# A nanobody against the helix and strand surface of an ABM domain

The starting design was a 118-residue nanobody (VHH), modelled against the helices and adjoining strands of an ABM domain-containing protein. All structures and outcomes here came from computational prediction rather than measurement, so real binding may differ.

Target sequence: MLTVLAEICIRPGRRNAVLRAIEELTPVVLAEEGCGSYQALIDHKAQTPWKQHSPHSIFMVEHWVSLRHLEQHQQASHMENHRAAIRDDVIDVKIFVLEPAVK

Starting nanobody: EVKLVESGGGLVQPGGSLRLSCAASGFTFRLFYMGWYRQTPGKQRDLVADISLGGSAYYGDSVKGRFTISRDNTKNTVYLQMNSLKPEDTAVYYCAAASNFYGVPNYWGQGTQVTVSS

Backbone model:
């Protein structure tokens, strides 16, 4: 089981539009072979000194059975369509593909 | 080390054609989105075309029907065939590579100048 963490940096003023696109996309991704979870998150409004503030970012938390399933996901037509739809809104991306490190 | 080297730019008359090439090294080429961007002075780099791992091409509205992006995974090379060139196509053209499935470039070439003038 792989964990994907991604921060998608969005052009100011466009985050809600991208969230709506992900809301429509999510059921399709959850139906993919090997998808364990697919969730979009945003920065919590809490104002504490130890919290990073990312008001223009969407965070993805995903779980996939294997690297093969994740690679099939990345090449799926609905993901290419999604990428095309949000192309002008995304300004930077950081992606981590992770595995359990502690038993 | 990732390296992208553009070639094929130059001066051409309106209505003419050019073919740009980008030789890539330092990464597993077949696993990357590849693209061409262009920039005029004082403006951001604009997407001209990109091509997915599976060969699906996307084009900016201003070049669709005139430009063709292609890739040769055996030669680690991406191409841009530019036909019916117009003065507004004058720019520095950059090869770009993206290691993420959002297609956001994280590697860039040095650029090649294309000038379209009579």
């Amino acid at each position: 089981m792989l964990t994907v963490l991604a921060e998608i940096c969005i052009r100011p003023g466009r985050r809600n539009a991208v969230l709506r696109a992900i809301e429509e996309l999510t059921p399709v991704v959850l139906a993919e072979e090997g998808c364990g979870s697919y969730q979009a998150l945003i920065d919590h409004k809490a104002q504490t000194p130890w919290k990073q503030h990312s008001p223009h970012s969407i965070f993805m938390v995903e779980h996939w059975v294997s690297l093969r399933h994740l690679e099939q996901h990345q090449q799926a037509s609905h993901m290419e369509n999604h990428r095309a739809a949000i192309r002008d809104d995304v300004i930077d991306v950081k992606i981590f593909v992770l595995e359990p490190a502690v038993k | 080390e990732v390296k992208l080297v553009e070639s094929g730019g130059g001066l051409v008359q309106p209505g003419g054609s050019l073919r740009l090439s980008c030789a890539a090294s330092g990464f597993t080429f077949r696993l990357f989105y590849m693209g061409w961007y262009r920039q005029t002075p004082g403006k951001q780099r604009d997407l001209v075309a990109d091509i997915s791992l599976g060969g699906s091409a996307y084009y900016g509205d201003s070049v669709k029907g005139r430009f063709t992006i292609s890739r040769d995974n055996t030669k680690n090379t991406v191409y841009l065939q530019m036909n019916s060139l117009k003065p507004e196509d004058t720019a520095v053209y950059y090869c770009a590579a993206a290691s993420n499935f959002y297609g956001v470039p994280n590697y860039w070439g040095q650029g090649t100048q294309v000038t379209v003038s009579s």

Residues were numbered sequentially along each chain, not by an antibody scheme. In the binder's CDR1, Y33 rested on target R83. In CDR2, D50 formed salt bridges with target R83 and R87, S52 and S56 hydrogen-bonded to target E80, and Y58 lay against target R87. CDR3 covered a more hydrophobic patch, with F101 on target Q74, M79 and I95, Y102 on target I8, I86, V93 and I95, and V104 on target V90 and V93.

## The loops around target E80 and R83

The first variant combined Y33R, S56H and F101H, replacing the tyrosine on target R83, a serine bonded to target E80, and the phenylalanine on target Q74, M79 and I95. The combination was a predicted loss for binding, and the starting design was kept. The variant could not be placed reliably on the target. An arginine beside target R83 may have been repelled, but no mutation could be blamed individually.

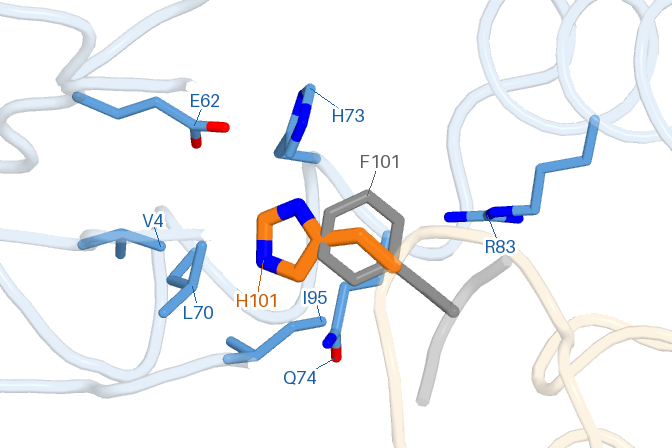
F101H among target V4, E62, L70, H73, Q74, R83 and I95, with the old side chain gray, the new one orange and target residues blue. In every panel, a dashed line is a polar contact in that particular model; the text follows the consensus of the predictions, so the two can differ.

Y33V alone exchanged the ring on target R83 for a short, branched side chain. Predicted binding improved, and this became the best design so far. V33 only grazed target R83. Binder F101 gained packing on that arginine while leaving target I95, and binder Y102 lost a backbone hydrogen bond to target R83. The smaller residue may have let the neighboring loops settle differently around the arginine.

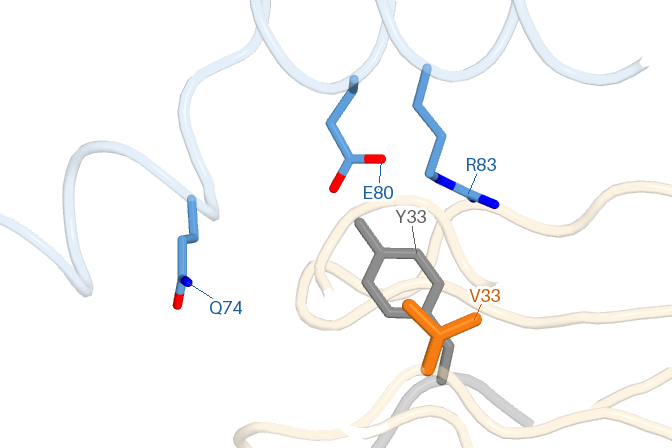
Y33V beside target Q74, E80 and R83.

The next variant carried D50Y, S56H and Y102D. D50 had paired with target R83 and R87, S56 had by then only brushed target E80 and R83, and Y102 had covered target I8, I86 and V93. Expected affinity was severely compromised, and the mutations were dropped. No dependable bound arrangement emerged. Removing the salt bridges and placing a charge on a hydrophobic patch were both plausible causes.

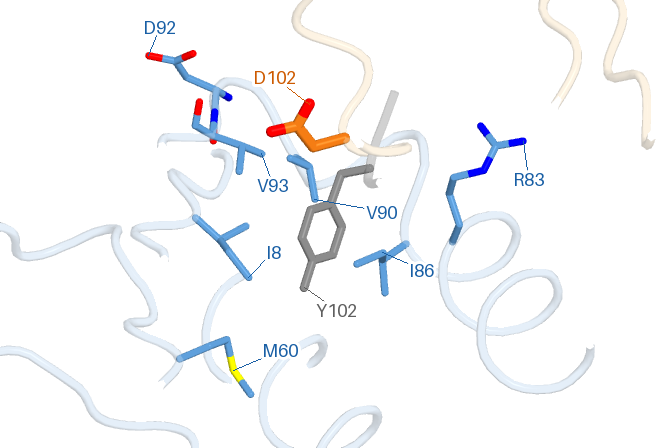
Y102D overlaid on the earlier design's pose, with target I8, M60, R83, I86, V90, D92 and V93.

R30L, L31D and S56A came together. Binder R30 had lightly touched target E71, L31 had packed against it, and S56 had skimmed target E80 and R83. The set was a computed gain for binding, and all three were carried forward. L30 and D31 made no lasting target contact, whereas A56 packed against target E80 and formed a backbone hydrogen bond with target R83. Binder V33 settled onto target R83, and framework Y37 and L47 reached target R87 through a hydrogen bond and packing, respectively. Binder L53 left target Q75. The nanobody seemed to sit more closely on the helix, though the credit could not be divided among the mutations.

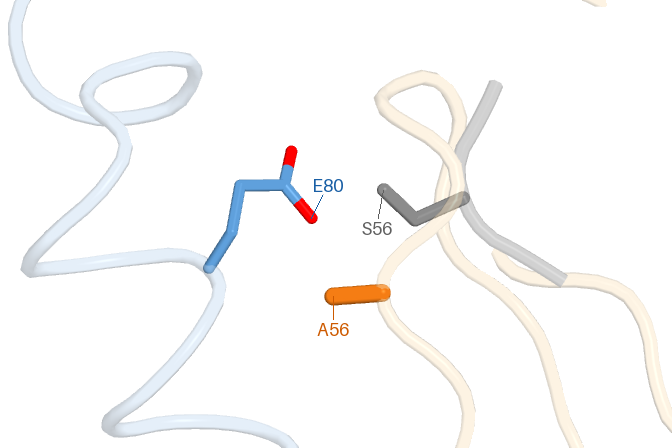
S56A next to target E80.

V33W put a large indole in place of the valine resting on target R83. Modelled binding was greatly reduced, so valine stayed. The prediction gave no clear placement, and the space beside the arginine was probably too tight for tryptophan.

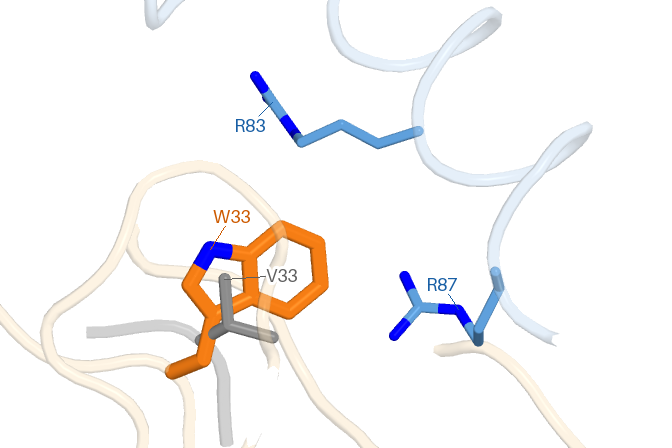
V33W with target R83 and R87.

## CDR3 and the side chains facing the helix

F101R replaced the CDR3 ring that lay against target M79 and R83. Predicted affinity fell far below that of the best design so far, and F101 was retained. With no trustworthy complex to inspect, the likeliest explanation was that a positive charge suited neither the nonpolar methionine nor the nearby arginine.

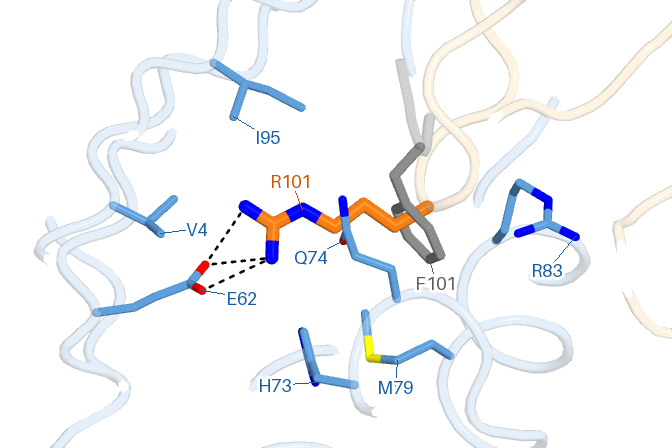
F101R among target V4, E62, H73, Q74, M79, R83 and I95.

A56Q lengthened the residue that had packed against target E80 and made a backbone hydrogen bond with target R83. It was a loss for predicted binding, and alanine was kept. Q56 still lay on target E80, but the backbone bond disappeared, as did the packing of binder D50 on target R87 and binder Y58 on target D88. The longer side chain may have nudged CDR2 away from the helix.

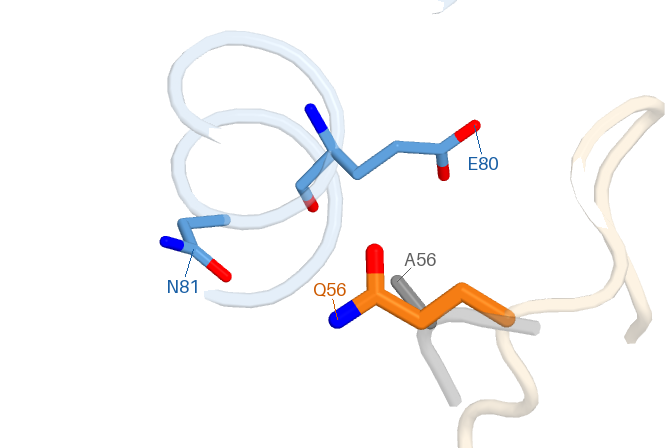
A56Q beside target E80 and N81.

V104Y introduced an aromatic ring where valine had sat on target strand residues D92 and V93. Binding was predicted to drop sharply, and the mutation was discarded. The variant found no convincing position on the target, perhaps because tyrosine was too bulky to lie against the strand.

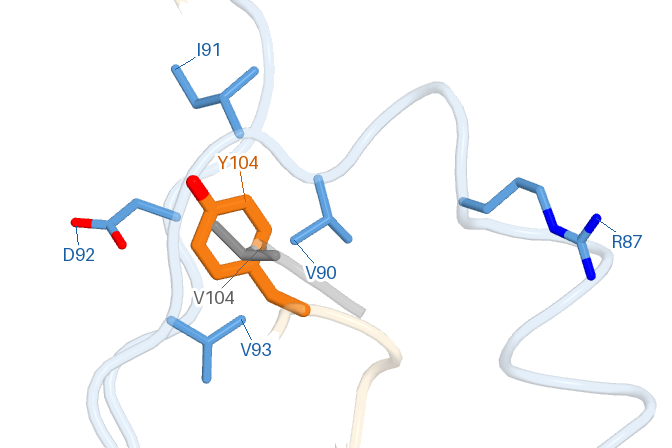
V104Y with target R87, V90, I91, D92 and V93.

V33T swapped a methyl group for a hydroxyl on the side chain packed against target R83. Computed affinity was heavily compromised, and V33 remained. T33 made only marginal contact with that arginine. Binder D50 lost its packing on target R87, and binder A56 lost both its packing on target E80 and its backbone bond to target R83. Since threonine and valine are similar in size, the position appeared to need nonpolar character as well as compactness.

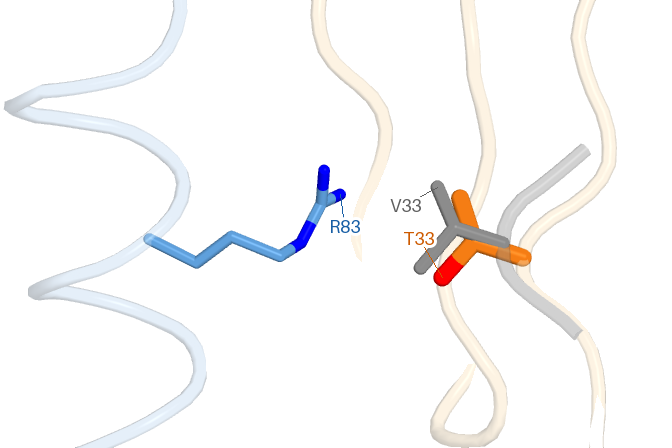
V33T next to target R83.

## The CDR2 turn, the arginine pair and the hydrophobic patch

S52G removed a side chain that had hydrogen-bonded to target E80. The mutation was a large predicted gain for binding and gave a new best design so far. G52 itself scarcely reached target E80 and R83, but binder L53, G55 and A56 all gained backbone hydrogen bonds to target E80. Glycine probably gave the turn the room or flexibility to cup the carboxylate with its main chain, outweighing the lost serine bond.

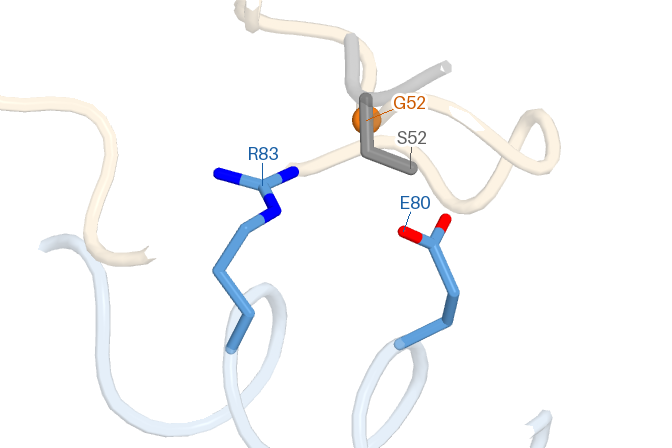
S52G beside target E80 and R83.

G54K, Y102D and V104L were then combined. G54 had made a backbone hydrogen bond to target E80, and V104 had rested on target D92 and V93. Y102 had covered target I8, I86, V93 and I95, with a backbone bond to target R87. Modelled binding was much reduced, and none of the mutations was kept. No reliable complex was obtained. Aspartate on the hydrophobic patch was again a suspect, although disturbing the glycine-rich turn or enlarging binder position 104 could also have contributed.

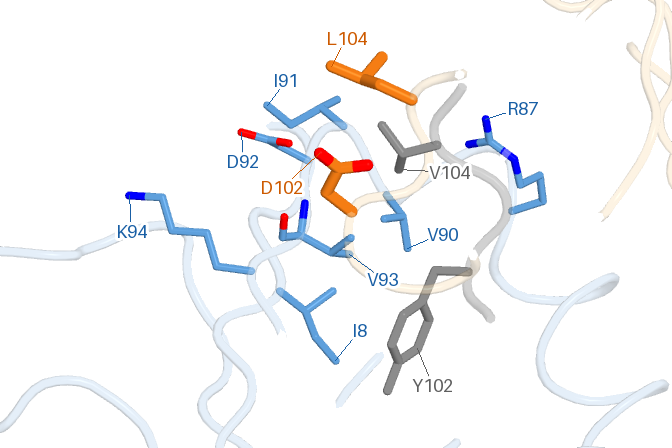
Y102D and V104L overlaid on the earlier design's pose, with target I8, R87, V90, I91, D92, V93 and K94.

D50Q substituted a longer, neutral amide for the carboxylate that bridged target R83 and R87 and packed against the latter. Expected affinity was far poorer, so D50 stayed. The binding geometry was left uncertain, but the result suggested that polarity could not stand in for negative charge between the arginines.

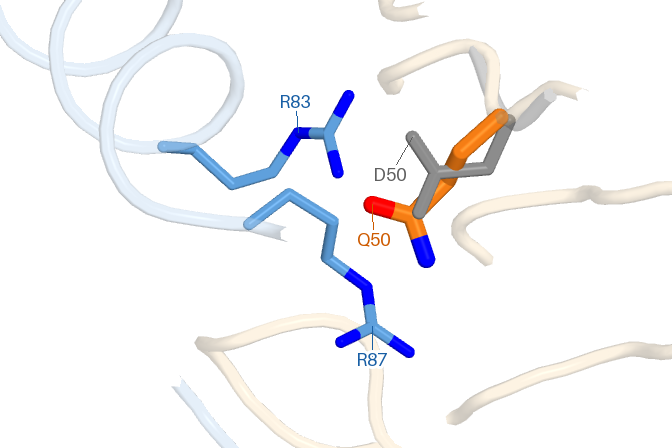
D50Q overlaid on the earlier design's pose, with target R83 and R87.

Y102W enlarged the ring lying on target I8, I86, V93 and I95. It was a large loss for computed binding, and tyrosine was retained. W102 kept the backbone bond to target R87 and the packing on target I8, I86 and V93, adding target H82 and V90 while losing I95. The indole may have fitted the patch less well, but the contacts did not explain the size of the loss.

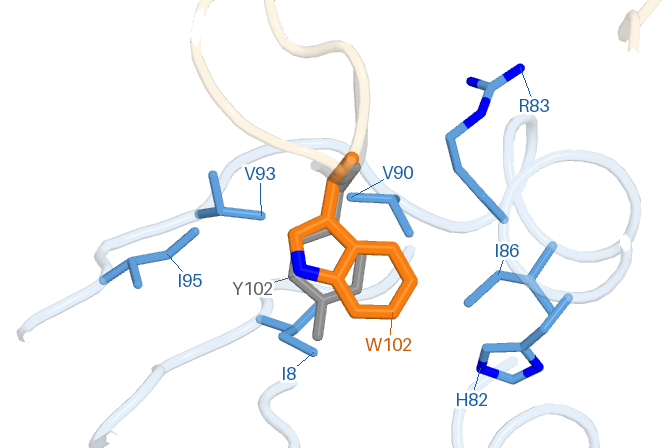
Y102W among target I8, H82, R83, I86, V90, V93 and I95.

Another variant joined D50G, I51V and Y102F. D50 had held target R83 and R87, I51 had just reached target R83, and Y102 had occupied the hydrophobic patch while bonding through the backbone to target R87. Predicted binding fell steeply, leaving the best design so far unchanged. No well-defined placement resulted. The missing carboxylate was a likely cause, so little could be concluded about the two conservative mutations.

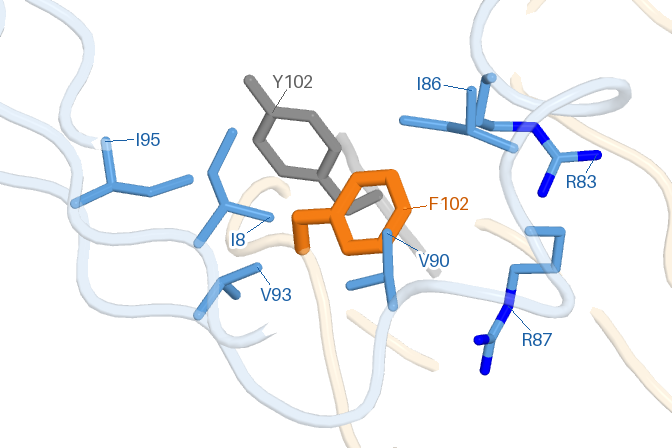
Y102F overlaid on the earlier design's pose, with target I8, R83, I86, R87, V90, V93 and I95.

## CDR2 around target R87

Y58H changed the ring that lay along target A84, R87 and D88 and hydrogen-bonded to that aspartate. Modelled affinity was compromised, and Y58 was kept. H58 preserved those contacts and added a hydrogen bond to the backbone of target A84, so the contacts offered no explanation for the decline.

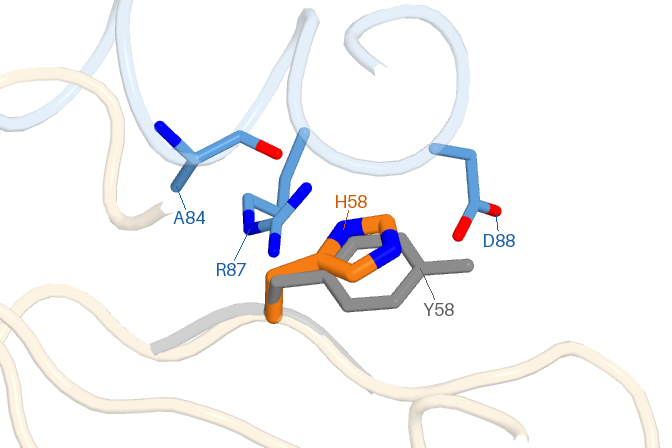
Y58H beside target A84, R87 and D88.

D50A cut the salt-bridge partner of target R83 and R87 back to a methyl group. This was a large predicted loss for binding, and aspartate stayed. The variant could not be positioned with confidence. With both a smaller and a larger neutral residue faring badly here, charge seemed to be the missing property.

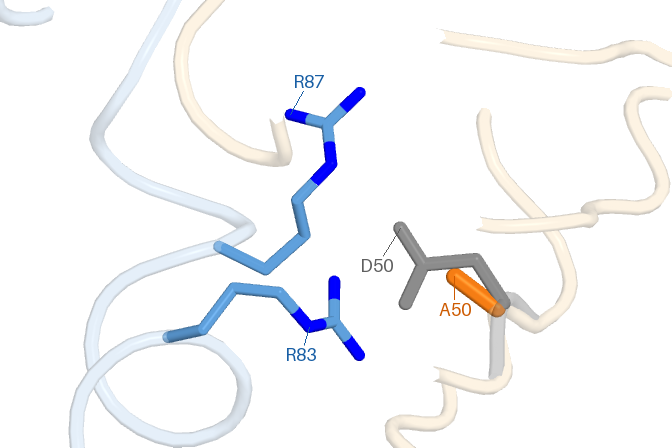
D50A overlaid on the earlier design's pose, with target R83 and R87.

## The whole interface

The best design overall carried R30L, L31D, Y33V, S52G and S56A. It had a confidently modelled interface and was predicted to bind far better than the starting design.

Final nanobody: EVKLVESGGGLVQPGGSLRLSCAASGFTFLDFVMGWYRQTPGKQRDLVADIGLGGAAYYGDSVKGRFTISRDNTKNTVYLQMNSLKPEDTAVYYCAAASNFYGVPNYWGQGTQVTVSS

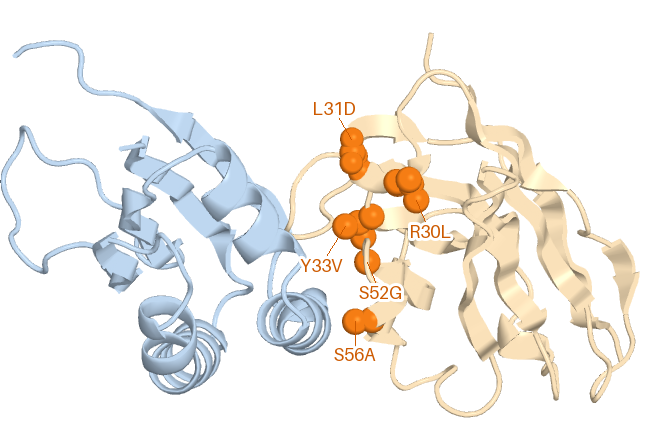
The final complex, with the target pale blue, the binder pale orange and the side chains that differ from the start as orange spheres.

Along the target's charged helix, the predictions favored an aspartate at binder position 50 to pair with target R83 and R87, a compact nonpolar valine at position 33 against target R83, and a tyrosine at position 58 along target A84, R87 and D88. Target E80 was best held by the backbone of the CDR2 turn, with glycine at binder position 52 and a small residue such as alanine at 56. In CDR3, they favored keeping F101 against target Q74, M79 and R83, Y102 on target I8, I86, V93 and I95, and the small V104 against the strand.

The predictions argued against neutralizing binder position 50, adding polarity or bulk at 33, and using glutamine at 56 or histidine at 58. In CDR3, they disfavored a positive charge at 101, larger rings at 102 or 104 and, on the evidence of combined mutations only, a negative charge at 102.